# Fitting a minibinder to a response regulator, side chain by side chain

A leucine on one of the target's helices sits at the heart of this binding site, with acidic residues nearby and a proline-rich loop alongside. The target is a two-component system response regulator from Bacteroidota, possibly just one domain of it, and the binder is a 74-residue miniprotein. Structures and effects on binding are all computed predictions, and they may be mistaken.

Target sequence: MNKIKCIIVDDEPLAQDVISDYIERLDFLAEVGRFDDALSAIKFLNNESVDLIFLDIQMPMLDGINFLKALSHPPTVIFTTAHRHYAVDGFELNAVDYLVKPIPFYRFVQAIEKIKERTNTTTQIIEDTNAAFFKVENKKIKVHYIDILFIESLKDYIKVVLKDRSFVTYQTLSGVLALLPDTHFVQIHKSFVINYQYVNAIEGNMLTIEEHSIPIGRSYRENAMKKIYLTGKKGWR

Starting binder: SFLEDLIEELEESGTDNEAGILYLKILDRWVKKGKLKNPKHAKEQSKWAKMNYEQGNLTKKQYKQILKYIEEQQ

This is the structural model for those sequences.
Amino acid sequence: MNKIKCIIVDDEPLAQDVISDYIERLDFLAEVGRFDDALSAIKFLNNESVDLIFLDIQMPMLDGINFLKALSHPPTVIFTTAHRHYAVDGFELNAVDYLVKPIPFYRFVQAIEKIKERTNTTTQIIEDTNAAFFKVENKKIKVHYIDILFIESLKDYIKVVLKDRSFVTYQTLSGVLALLPDTHFVQIHKSFVINYQYVNAIEGNMLTIEEHSIPIGRSYRENAMKKIYLTGKKGWR
Amino acid sequence: SFLEDLIEELEESGTDNEAGILYLKILDRWVKKGKLKNPKHAKEQSKWAKMNYEQGNLTKKQYKQILKYIEEQQ
Repeated sequence: MNKIKCIIVDDEPLAQDVISDYIERLDFLAEVGRFDDALSAIKFLNNESVDLIFLDIQMPMLDGINFLKALSHPPTVIFTTAHRHYAVDGFELNAVDYLVKPIPFYRFVQAIEKIKERTNTTTQIIEDTNAAFFKVENKKIKVHYIDILFIESLKDYIKVVLKDRSFVTYQTLSGVLALLPDTHFVQIHKSFVINYQYVNAIEGNMLTIEEHSIPIGRSYRENAMKKIYLTGKKGWR
Repeated sequence: SFLEDLIEELEESGTDNEAGILYLKILDRWVKKGKLKNPKHAKEQSKWAKMNYEQGNLTKKQYKQILKYIEEQQ
């Protein structure tokens, strides 16, 4: 009975069918509407309780950003798009995720886990959202965030370094950073994202995590130090 | 049928291809409902076939077979 009420706003029926099928696979989601234009969606939102919108940012007549600005109290938003290279400032509207068509199911699940984390943070969902799934060869492995020391970019792949092992997966550094809680992770170099809870030392432009010495990029230094020193409430002194 | 055989082939390959398989299942449903008689719907299905091919979910041979199949359903 406590299902997340979803609507789909997309002028492509096939895109709606894909998202609807994924919603049906997850029994805690309920599709309560589909709309092929912004006006119909706004009218529904003014009269009905909705928790989540899947919104195509490339709809005719009203781009997704302008549609959201028309809402007084927008529900949580996941954007969808066909365009890999489209730059979107939609996160200023409380967007949770950004899905590129054709949407793989694992990406849909990842986006939904972010919604559950926001709406129900103190229950067993916290255990389910304290980890991410990474595709390694032909299987998906669950990795808890607390176990990640740092992540290194290797061109088209990333190397995820844990306390006792490492693995390589097809993913971008910016893509994986978007999945990680920013209360624990920060990019310190064009090629490195670290878990700043494990920082042992900082000397010059080098940072040490356990046995690993990791360079700090000049353009990343100010934000990295702010996250490590100022946002940490553990009294770095 | 062509789509059912192709779906089964992809499911049995052991490759993680959920997006491609879902696309083909939706195409099959639209064909069975006669929706491809509408040229706009046929064009949309062709666009999604191309996107799936570009993502590596379909081989070039499969992509061309699907385009021909969509044309035959109009």

The binder's second and third helices surround that leucine, Leu14, and reach toward the target's Pro102 and Phe105. Each variant is made from, and compared with, the incumbent: the best design up to that point.

## L22W and W48M

With L22W and W48M together, predicted binding is much weaker, and the starting design stays. Binder Leu22, on helix 2, rests against the target's Val18, Asp21 and Tyr22. Trp48, on helix 3, spans target Leu14, Ala15, Val18, Lys101 and Pro102. The variant cannot be placed reliably. Crowding at 22 or losing the broad ring at 48 could each be responsible.

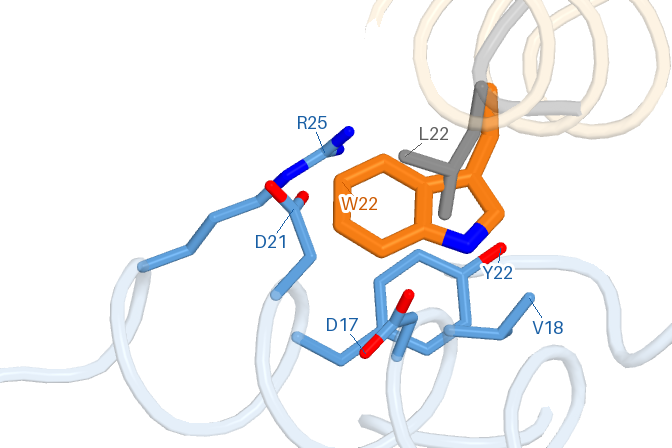
L22W on the earlier design's pose, with the old side chain gray, the new one orange, and target residues including Val18, Asp21 and Tyr22 blue. Throughout, dashed lines are the polar contacts of just the one model drawn; the text counts only contacts that most of the models share.

## D16E and H41Y

D16E with H41Y is predicted to strengthen binding, and this variant becomes the incumbent. Binder position 16, in a loop, makes no lasting target contact as either acid. On helix 3, His41 has none either, while Tyr41 grazes the target's Pro13. An aromatic ring can sit well against proline, but so light a touch explains little, and neither mutation can take the credit alone.

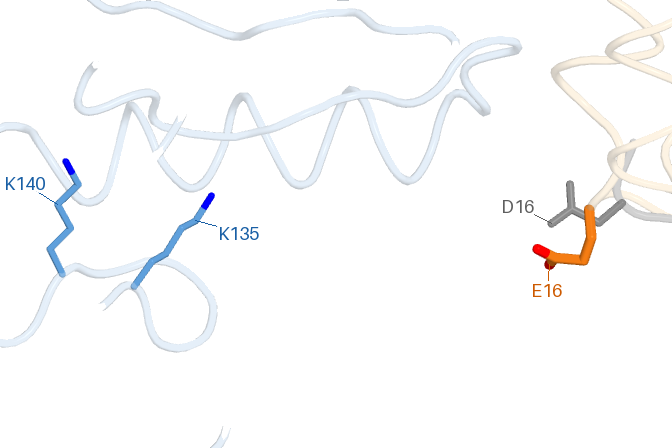
D16E, shown with target Lys135 and Lys140.

## Y41F and E44M

Combining Y41F and E44M makes the modelled interaction much weaker, so both are dropped. Binder Tyr41 loses its hydroxyl near target Pro13. Glu44, also on helix 3, lies against the target's Glu12 and Leu14 and hydrogen-bonds to the Leu14 backbone. Methionine removes the clash of like charges with Glu12 but cannot make a comparable hydrogen bond. No dependable pose emerges to separate the two effects.

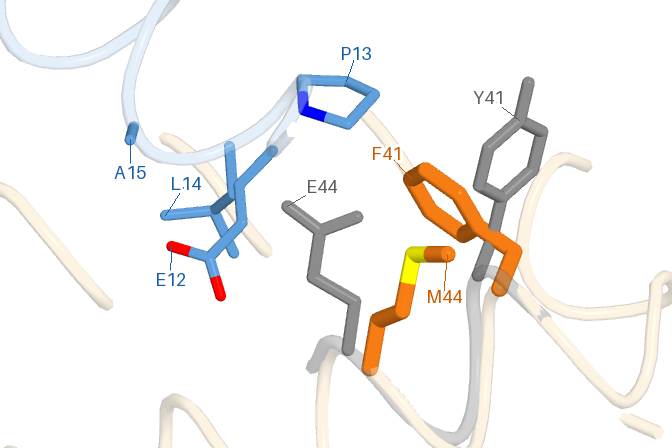
E44M and Y41F on the earlier pose, beside target Glu12, Pro13, Leu14 and Ala15.

## Y23F

The Y23F variant is predicted to bind more weakly and is set aside. Tyr23, on the binder's helix 2, leans on target Leu14, whereas Phe23 keeps no consistent contact. Only a hydroxyl separates them, so that group may supply the reach or help orient the ring.

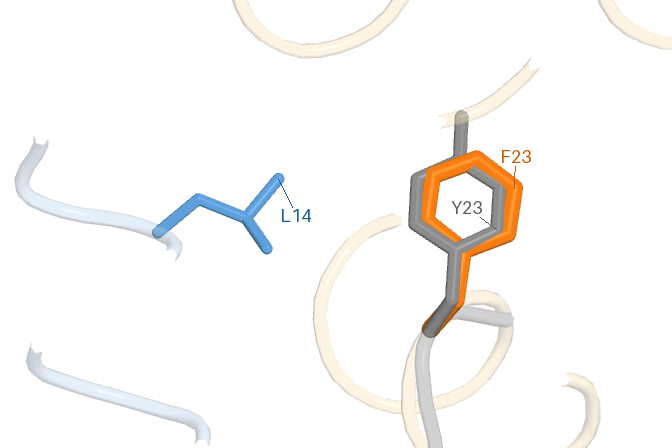
Y23F beside target Leu14.

## W30Y

W30Y is predicted to weaken binding greatly, and tryptophan stays. From helix 2, binder Trp30 covers the target's Pro13 and Leu14 and hydrogen-bonds to Asp17. With tyrosine, the binder's placement becomes uncertain. Tyrosine is also an aromatic hydrogen-bond donor, but its smaller ring and differently placed donor probably cannot do both jobs.

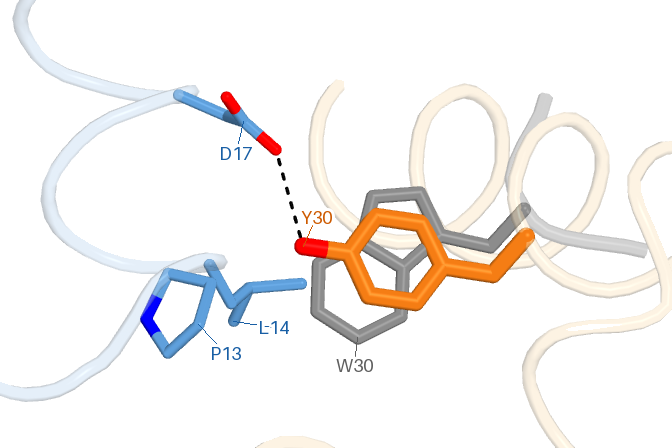
W30Y with target Pro13, Leu14 and Asp17.

## W48F and N52T

For W48F plus N52T, predicted binding is far weaker, and neither is kept. On helix 3, binder Trp48 bridges the target's Leu14 helix and Pro102 loop, and Asn52 touches Pro102. The variant yields no trustworthy pose. Phenylalanine may be too small to bridge the gap, as methionine may have been, but each came with a second mutation.

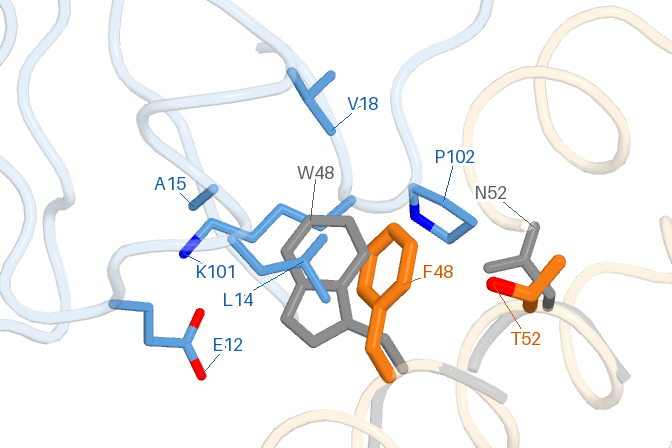
W48F and N52T on the earlier pose, with target residues including Leu14, Val18, Lys101 and Pro102.

## E18L

With E18L, the modelled interaction gets much weaker, leaving the incumbent in place. Binder Glu18, on helix 2, lies against target Phe105. Leucine looks like a natural partner for that ring, yet the binder no longer settles into a clear position. The ring contact alone does not explain this; the carboxylate may matter too.

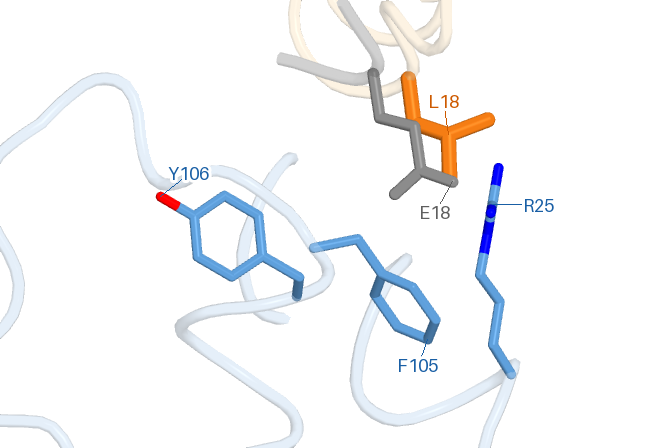
E18L near target Arg25, Phe105 and Tyr106.

## L22Y and E44R

The variant carrying L22Y and E44R is predicted to bind far more weakly and is discarded. Binder Tyr22 brings a bulky ring to leucine's place by target Val18 and Asp21. Arg44 could in principle attract target Glu12, but it cannot accept a backbone hydrogen bond as glutamate can. The pose is too uncertain to show which change matters.

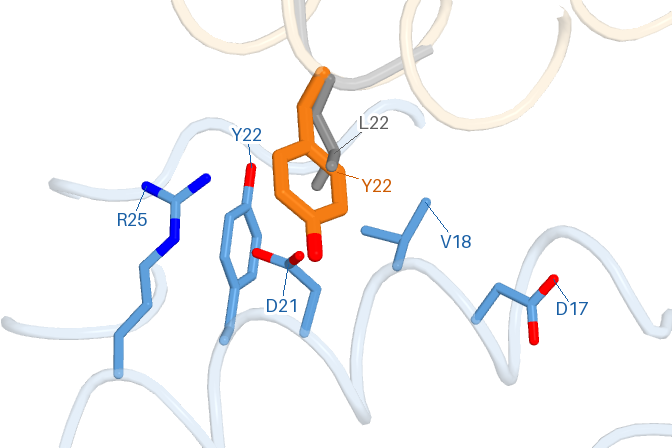
L22Y on the earlier pose, facing target Val18, Asp21, Tyr22 and their neighbors.

## E44Y

On its own, E44Y leaves predicted binding much weaker, so binder Glu44 remains. The tyrosine variant has no reliable placement. Glutamate's fit against target Leu14, including the backbone hydrogen bond, seems to outweigh any repulsion from Glu12.

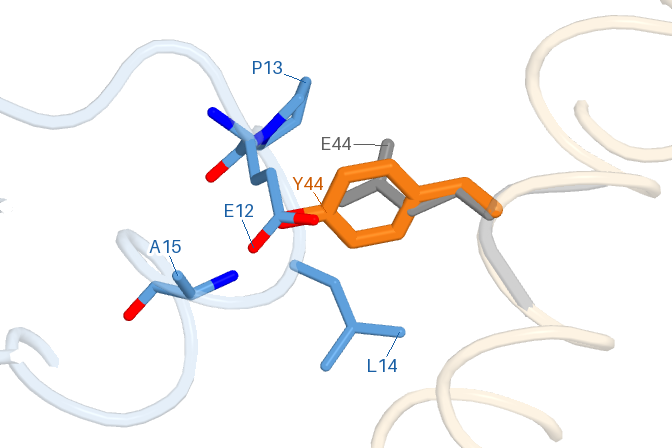
E44Y on the earlier pose, by target Glu12, Pro13, Leu14 and Ala15.

## Q55A

Q55A makes the modelled interaction stronger and joins the incumbent. On the binder's helix 3, both Gln55 and Ala55 touch target Pro102, so the contacts offer no clear explanation. Alanine favors helices and has no flexible side chain to immobilize, and its methyl group may be all this proline needs.

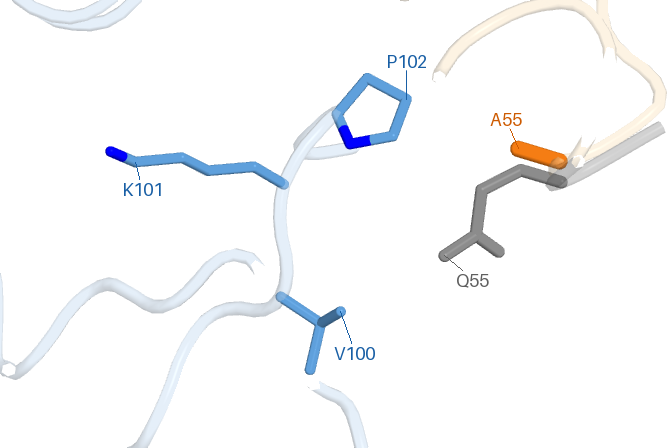
Q55A beside target Val100, Lys101 and Pro102.

## N52Q

N52Q is predicted to weaken binding and is not carried forward. Binder Gln52 still meets target Pro102, as Asn52 does, but Trp48, one helical turn away, loses its own contact with that proline. The extra methylene may nudge the loop away from the tryptophan.

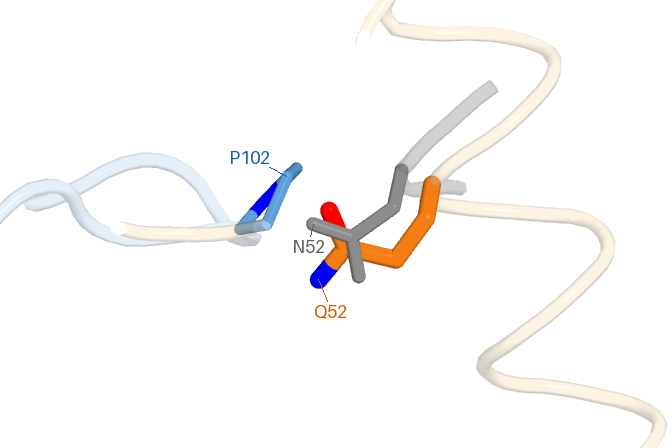
N52Q next to target Pro102.

## L22Q

With L22Q, the binder is predicted to bind more tightly, giving a new incumbent. Gln22 keeps leucine's contacts with target Val18 and Tyr22 and turns the plain contact with Asp21 into a hydrogen bond. A slim side chain with a polar tip seems to suit this partly greasy, partly acidic patch.

One turn along helix 2, binder Glu18 gains contact with target Pro104 and hydrogen bonds to the backbone of Phe105 and Tyr106, which may also contribute.

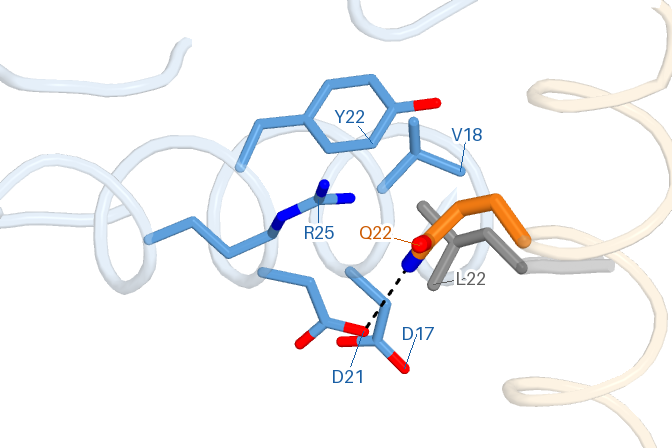
L22Q among target Asp17, Val18, Asp21, Tyr22 and Arg25.

## A19I and E44S

Together, A19I and E44S make predicted binding much weaker, and the incumbent stands. On helix 2, binder Ile19 touches target Pro102 and Pro104, as Ala19 does. Ser44 retains the hydrogen bond to the Leu14 backbone but gives up glutamate's packing against Glu12 and Leu14.

Binder Glu18 loses its contacts with Pro104 and Phe105, including the Phe105 backbone bond. New contacts from binder Gln22, Trp30 and Lys40 to target Tyr22, Asp17 and Pro13, respectively, apparently do not compensate. Either mutation could be the cause.

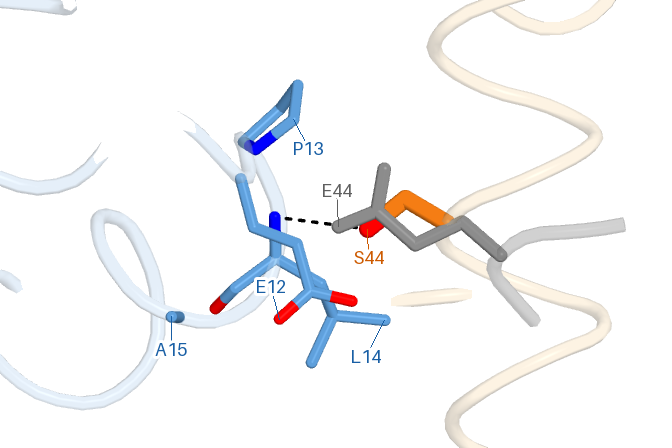
E44S with target Glu12, Pro13, Leu14 and Ala15.

## E18K

Under E18K, the modelled interaction gets far weaker, so glutamate is retained. Binder Glu18 now accepts hydrogen bonds from the backbone of target Phe105 and Tyr106, and the lysine variant finds no convincing pose. Neither lysine nor leucine has a side chain that can accept such bonds, which plausibly accounts for both results.

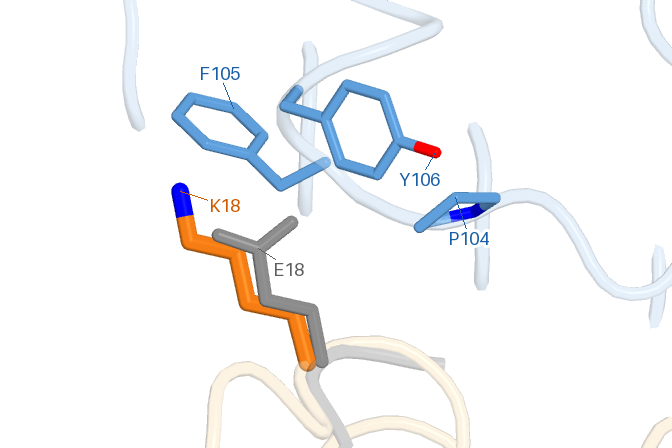
E18K on the earlier pose, with target Pro104, Phe105 and Tyr106.

## A19S

Predicted binding is weaker with A19S, which is dropped. Binder Ala19 nestles against target Pro102 and Pro104, while serine only brushes these prolines, Ile103 and Tyr22. Next door, binder Glu18 loses its Pro104 contact and its hydrogen bonds to the target backbone. A hydroxyl probably suits this nonpolar nook less well than a bare methyl.

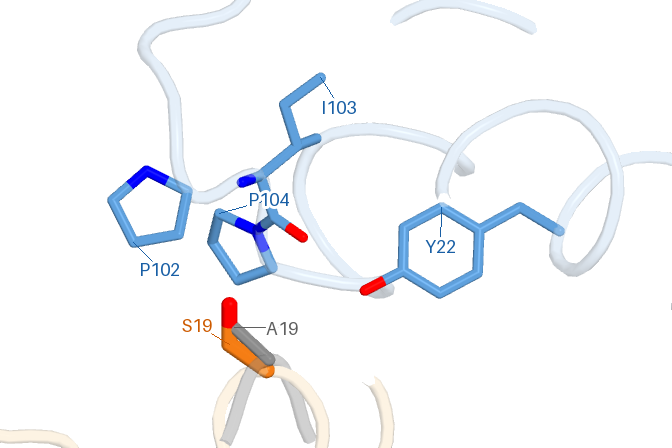
A19S with the old binder laid onto the new pose, near target Tyr22, Pro102, Ile103 and Pro104.

## A19L

A19L is predicted to weaken binding sharply, and alanine stays. Binder Leu19 keeps contact with target Pro104 but not Pro102, and the binder shifts position. Glu18 again comes away from Pro104 and Phe105. Every replacement tried at 19 accompanies a disturbance of Glu18, suggesting that alanine lets helix 2 sit close enough for the glutamate to engage.

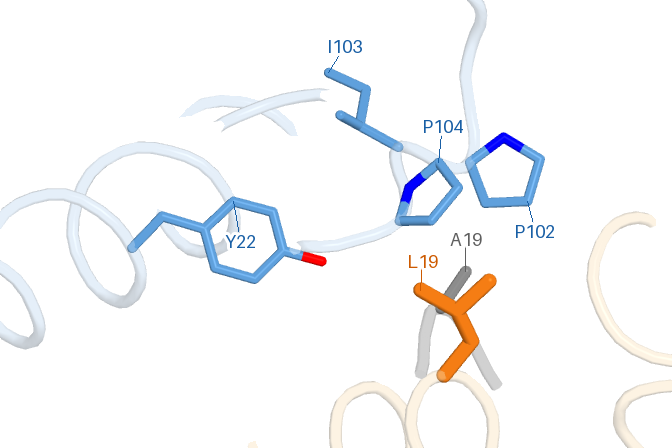
A19L against target Tyr22, Pro102, Ile103 and Pro104.

## E44I

The E44I variant is predicted to bind much more weakly, and the incumbent is unchanged. Isoleucine offers target Leu14 a hydrophobic neighbor but no side-chain hydrogen bond, and the binder's position is left unresolved. Since the serine variant keeps that bond and also fares poorly, albeit alongside A19I, glutamate's length and polar tip may both count.

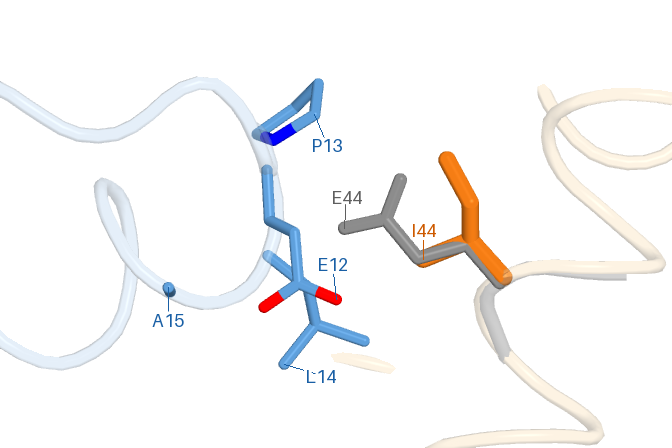
E44I on the earlier pose, alongside target Glu12, Pro13, Leu14 and Ala15.

## The resulting design

The best design overall carries D16E, L22Q, H41Y and Q55A. It is predicted to bind much more tightly than the starting binder, with a confidently modelled interface.

Final binder: SFLEDLIEELEESGTENEAGIQYLKILDRWVKKGKLKNPKYAKEQSKWAKMNYEAGNLTKKQYKQILKYIEEQQ

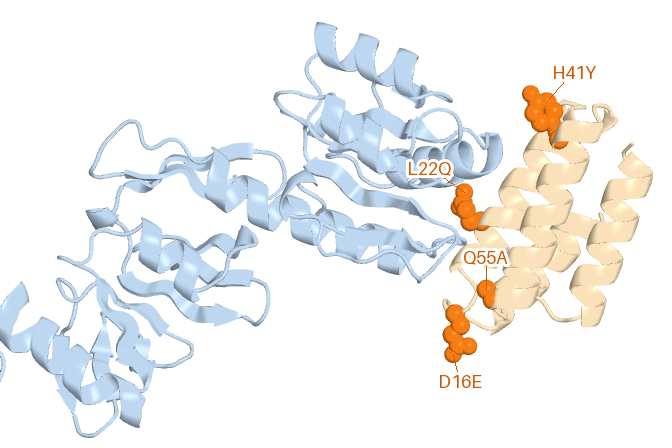
The whole final complex, with the target pale blue, the binder pale orange, and side chains that differ from the start as orange spheres.

## What this target wants

The predictions favor large aromatics around target Leu14: tyrosine at binder position 23, tryptophan at 30, where it also hydrogen-bonds to Asp17, and tryptophan at 48, reaching across to Pro102. The case for Trp48 rests only on paired mutations. Against the target's prolines, they favor compact residues: alanine at binder positions 19 and 55, and asparagine at 52.

Well-placed polar groups complete the predicted interface. Binder Glu18 and Glu44 hydrogen-bond to the target backbone, and Gln22 to the side chain of target Asp21. Binder Arg29 and Lys47 form salt bridges with Asp21 and Glu12, though neither was varied. Glu16 and Tyr41 are supported only as a pair.

The predictions argue against shrinking the aromatics, removing Tyr23's hydroxyl, adding bulk or polarity at 19, or lengthening 52. Large rings at 22 are suspect, although never tried alone. They also favor leaving both backbone-binding glutamates in place, even where a nearby like charge or hydrophobic residue seems to invite a swap.